Tuning a nanobody against a Streptomycetaceae helicase

The target is a helicase from Streptomycetaceae, possibly a single domain of it: MRADRWTLTLAAAASREREGHLTVPRKHVEVVEHGGEAHEVKLGVARANARQRRATLAPERLDALTALGMRW

The starting nanobody, numbered sequentially rather than by an antibody scheme: EVQLVESGGGTVQPGGSLRLSCEVSGTISGIIAIGWDRQAPGKQRELVATIISGIVTVYADSVKGRFAISRDKDKNTVYLEMNNLKPEDTAVYYCDVFRRSKRKGYYVTSWGQGTQVTVSS

The predicted pose of the binder on its target:
Amino acid sequence: MRADRWTLTLAAAASREREGHLTVPRKHVEVVEHGGEAHEVKLGVARANARQRRATLAPERLDALTALGMRW
Amino acid sequence: EVQLVESGGGTVQPGGSLRLSCEVSGTISGIIAIGWDRQAPGKQRELVATIISGIVTVYADSVKGRFAISRDKDKNTVYLEMNNLKPEDTAVYYCDVFRRSKRKGYYVTSWGQGTQVTVSS
């Protein structure tokens, strides 16, 4: 049930590992597999939404994304 | 190919402590997250604790303040210190890694065989 909340963090980590940053186009999709299942994570949209709704993020979530290179 | 060997499981009383270890060997380049999940009988596998990119630590809400994940920087070994254990912590604990699969072209998780943790009075 809660697996999807950190799927985005894994997708962000994958993009950072590959590209060196999290500044991805809004259309960007990152494919990650966890739990034996592939997920098409709409990372570009999720990044944009997180930045727009920064004030509603849990502090731990904000800190994690910041540590991975999110620019607010 | 990555090999994951978990150890440190066992039976303890409520309030007890255990320290799990996971040794990672084989092709370790490209691992970007390593940690632990668990599965109790009849329940879905759930995240326990993970270190992501060596800089972000994520814990399940149910274990925050009681469990601590750490990594030995001289080895590819990850530890889970479990304190104040409760019966609901009873599960098989799996070490897992998140890495790029050259074959699939995207990032995947791999996990070991698991180690049993039983908390009973």

Every structure and every change in binding here is a prediction, not a measurement.

What happens when I55W/V56Y/T109Y puts aromatic rings into the binder's CDR2 and CDR3 loops? The design ranks worse than the start. Originally, I55 and V56 rest against target helix residues A64, A67 and L68, while T109 pairs its backbone with target E33 and touches H34. The variant has no reliable modelled placement, so crowding is only a guess.

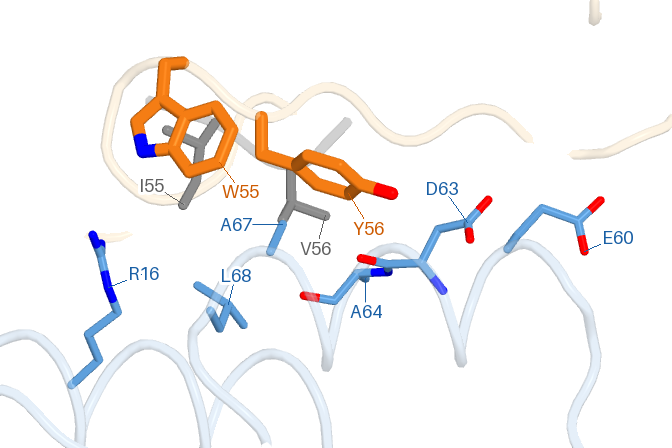
V56Y and I55W near target A64, A67 and L68, with old side chains gray, new ones orange and target residues blue. Throughout, dashed lines are the polar contacts of just the one model drawn; the description keeps to bonds found in a majority of the models.

How does V56I fare alone? It ranks about the same, and the start remains the current lead. Isoleucine keeps valine's contacts with target A64 and L68 and also reaches A67. The extra carbon apparently fits but adds little.

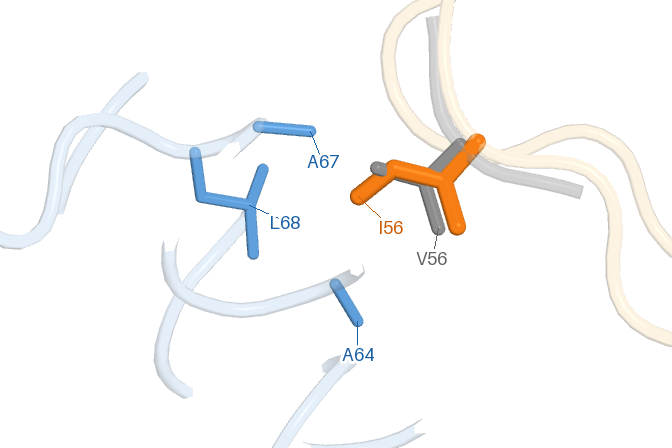
V56I beside target A64, A67 and L68.

What about S53W/F98L/K104S, spanning CDR2 and CDR3? This trial ranks far worse. Beforehand, S53 only grazes target A13, R16 and L68, F98 lies against target L10 and V32, and K104 forms a salt bridge with target E33. The variant cannot be placed with confidence, and the added bulk, lost ring and lost charge cannot be judged separately.

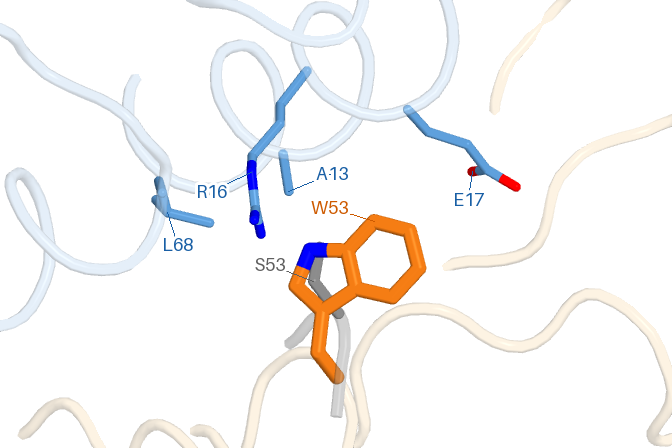
S53W near target A13, R16, E17 and L68.

What does Y107V do in CDR3? It ranks better and becomes the current lead. Tyrosine touches target A14 and makes a backbone hydrogen bond with E33. Valine gives up A14, but pairs its backbone with both V31 and E33 of the target strand and nestles against V32. Side chains that branch close to the backbone favor an extended shape, which may help this pairing. Elsewhere, binder I52 gains contact with target L10.

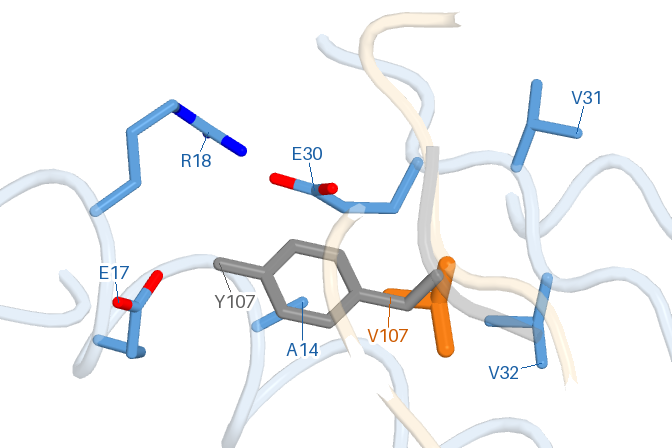
Y107V with target A14, V31 and V32.

How does F98V, also in CDR3, compare? It ranks far worse. In the current lead, the phenylalanine ring touches L10 on a target helix and H34 on the target strand. With valine, no convincing complex emerges. The short side chain probably cannot span the gap between them.

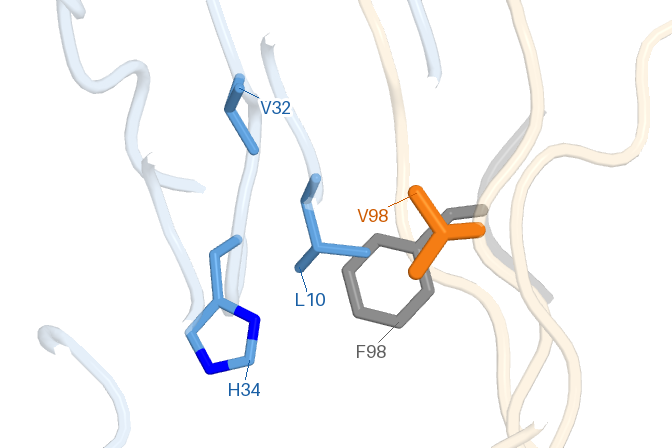
F98V with target L10, V32 and H34.

What if CDR3 takes F98T/R100K/K104Y? The result again ranks far worse, with no dependable placement. The replacements remove the F98 ring and alter the residues that form salt bridges, R100 with target E17 and K104 with target E33. Losing the ring could be enough, though this trial does not isolate it.

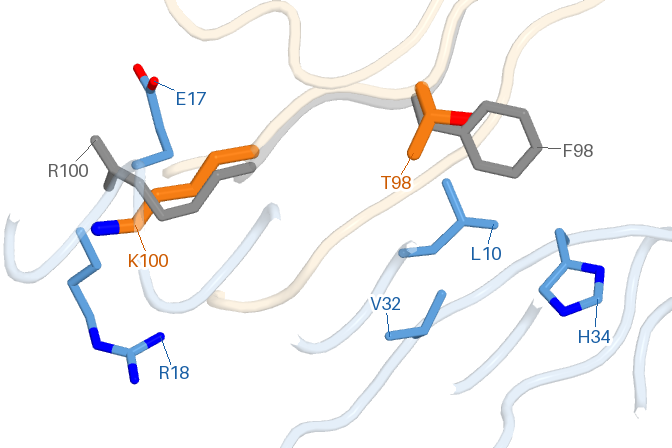
R100K and F98T near target L10, E17, R18 and H34.

Where does S53I/I55V/F98I land? It too ranks far worse, and its position on the target is uncertain. Before the change, S53 sits at the edge of the interface and I55 leans on target A67 and L68. Isoleucine keeps position 98 hydrophobic but lacks a broad, flat face. Every variant so far without that ring has fallen sharply, suggesting that shape matters there.

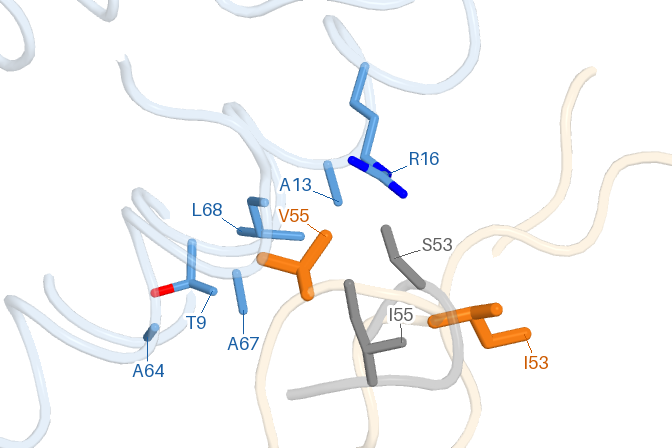
I55V and S53I, laid onto the earlier design's pose, near target A13, R16, A67 and L68.

What comes of I32T/A33S/T50K in CDR1 and CDR2? The design ranks far worse. In the current lead, I32 covers target A13, A14 and E17, A33 brushes target L10, and T50 hydrogen bonds to target W6. The variant yields no trustworthy arrangement. Burying more polar groups and a charge against this largely nonpolar helix face may be costly.

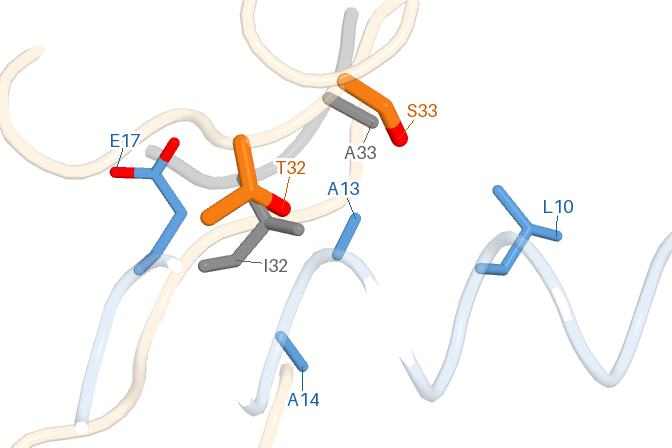
I32T and A33S beside target L10, A13, A14 and E17.

How does K104R in CDR3 affect the ranking? It stays about level, so lysine is kept. Both side chains are positive and both form a salt bridge with target E33, which suggests that either can supply the charge.

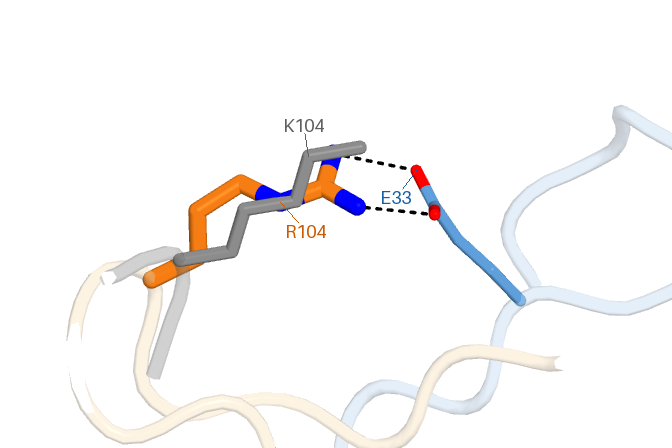
K104R with target E33.

And V107R, in the same loop? It ranks worse. Arginine forms a salt bridge with target E33, but valine's backbone bonds to V31 and E33 vanish, along with its contact with V32. Binder K104 also loses its own bridge to E33. The new charge seems merely to displace an existing one while disrupting the strand pairing.

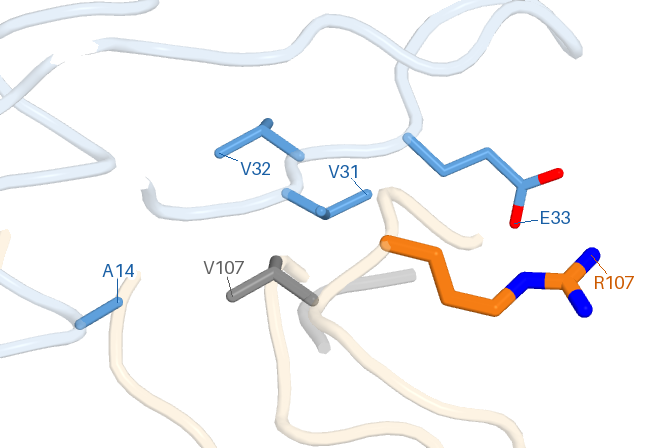
V107R with target A14, V31, V32 and E33.

What follows when Y106F removes a hydroxyl from CDR3? The variant ranks worse. Tyrosine lies against target V31 and E33, whereas phenylalanine keeps only V31. Binder G105 gains a backbone bond to target V31, but the K104 salt bridge is lost. The hydroxyl may help organize the loop around target E33.

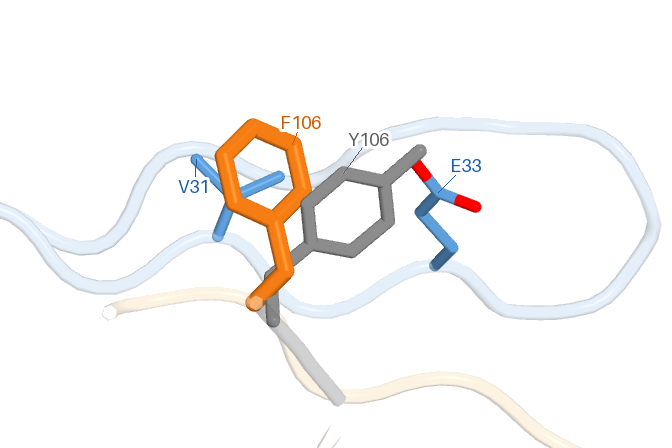
Y106F beside target V31 and E33.

How does V58Y in CDR2 turn out? It ranks better and joins Y107V in the current lead. Valine touches target R5 and W6, while tyrosine concentrates on W6. Binder F98 now reaches W6 too, and binder I32 reaches target L10, although some contacts go, including binder T50's packing against W6. An aromatic neighbor plausibly suits the large tryptophan ring.

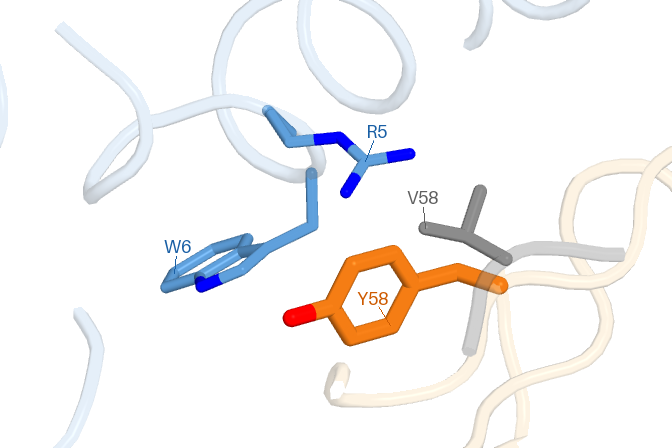
V58Y with target R5 and W6.

What does trimming CDR2 with T50S do? This trial ranks worse, so threonine stays. T50 has no consistent target contact in the current lead, whereas serine touches target W6 and hydrogen bonds to it. Binder T109 also regains a backbone bond to target E33. These gains do not explain the drop.

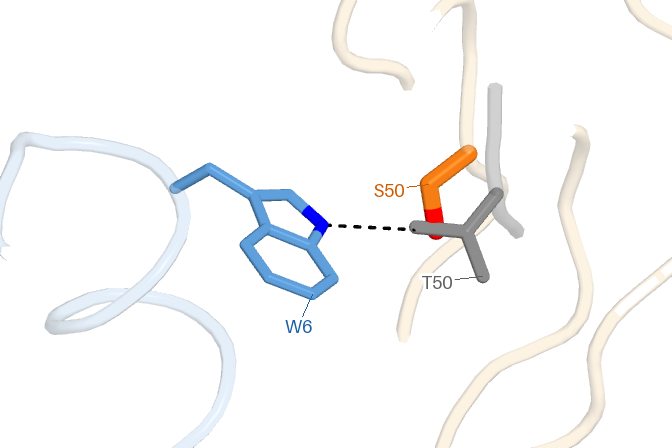
T50S beside target W6.

What about the same trim in CDR3, T109S? The ranking is essentially unchanged, and the current lead stands. Both residues touch target H34. Serine adds hydrogen bonds to the backbone of target E33 through its own backbone and hydroxyl, with no evident benefit.

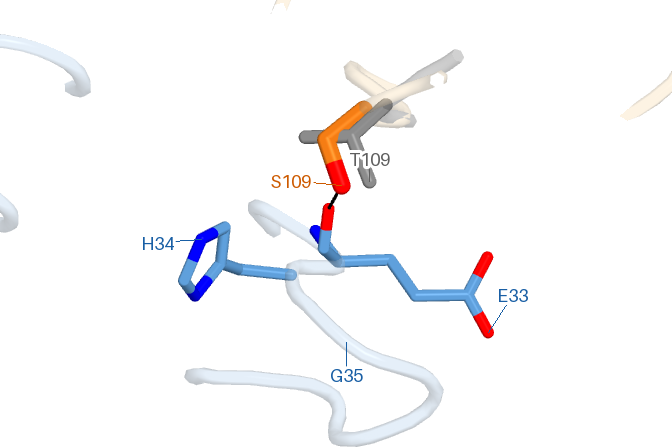
T109S with target E33, H34 and G35.

Where does K102R, also in CDR3, rank? It comes out about the same and is not adopted. Neither side chain holds a lasting contact with the target and the charge is preserved, so there is probably little for the interface to sense.

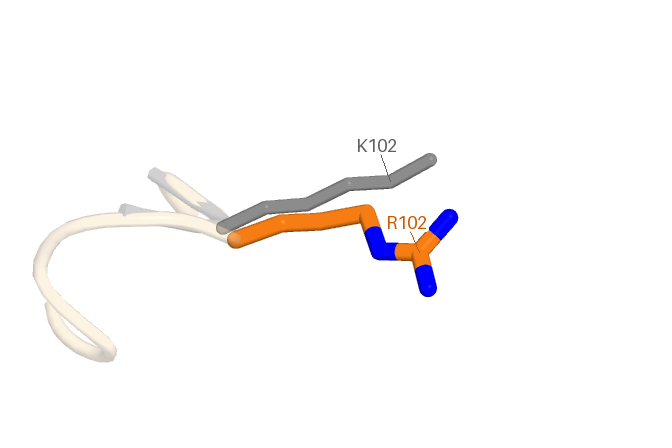
K102R, with no target residue close enough to be drawn.

What happens with T50S/I52F/T109S together? The combination ranks better and becomes the current lead. In CDR2, I52 touches only target T9, while F52 spreads across W6, T9, L10 and A13, as a flat ring can along a helix face. S50 hydrogen bonds to target W6 and S109 to the backbone of target E33. In the binder framework, W111 gains contact with target G35, while D37 loses a hydrogen bond to target H34.

Neither serine helps alone, which hints at a role for the new ring. However, I52F is never tried by itself, so the gain belongs to the set.

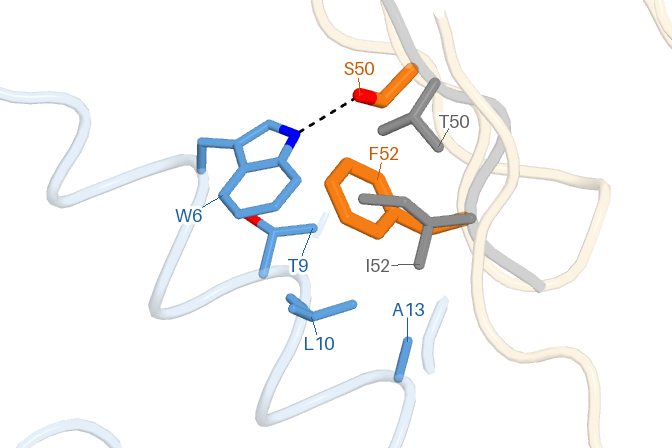
I52F and T50S with target W6, T9, L10 and A13.

How does V56S/V107I/S109R compare? It ranks far worse and is set aside. S56 still touches target A64 and L68, I107 keeps the strand pairing, and R109 keeps the backbone bond to target E33, though the hydroxyl's bond is gone. Binder S50 loses its hydrogen bond to target W6, and binder F98 and W111 lose target H34 and G35, respectively. These losses may outweigh gains such as a salt bridge from binder K64 to target E60, but no single replacement can be blamed.

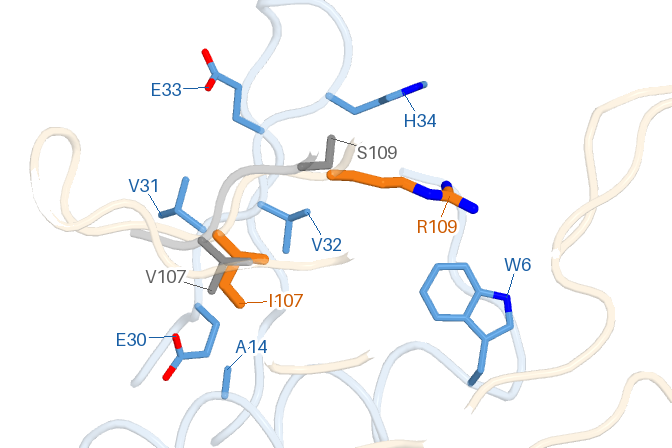
V107I and S109R near target A14, V31, V32, E33 and H34.

The best design overall carries T50S/I52F/V58Y/Y107V/T109S, ranks far better than the start and has a confidently predicted interface: EVQLVESGGGTVQPGGSLRLSCEVSGTISGIIAIGWDRQAPGKQRELVASIFSGIVTYYADSVKGRFAISRDKDKNTVYLEMNNLKPEDTAVYYCDVFRRSKRKGYVVSSWGQGTQVTVSS

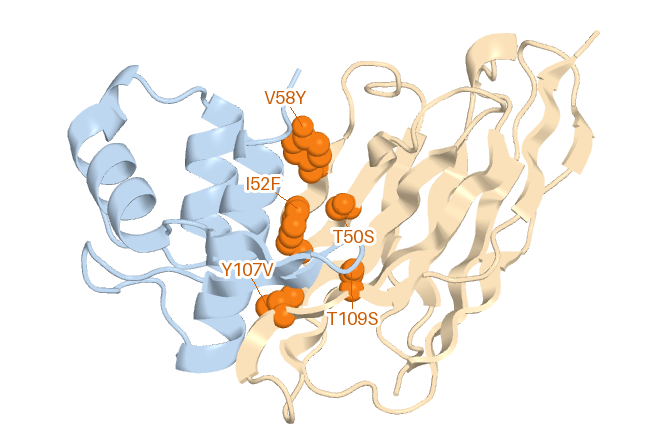
The whole final complex, with the target pale blue, the binder pale orange and side chains that differ from the start as orange spheres.

The predictions favor a binder that covers the target's helices with nonpolar side chains and pairs its CDR3 backbone with the target strand. Aromatic binder residues F52, Y58 and F98 gather around target W6, with F52 and F98 also covering L10. Aliphatic I32 lies over target A13 and A14, and I55 and V56 cover the target patch at A64, A67 and L68. Along the strand, the favored arrangement has valine at binder position 107, tyrosine at 106 and a small hydroxyl residue at 109. Positive side chains complete it, with lysine or arginine at 104 facing target E33, and R100 facing target E17 and E30.

The predictions argue against removing the F98 ring, dropping the Y106 hydroxyl or placing arginine at 107, and they support serine at 50 only alongside F52 and S109. Less certainly, because the replacements come in groups, they discourage large rings at 55, 56 and 109, polar residues at 32 and 56, and a charge at 50 or 109.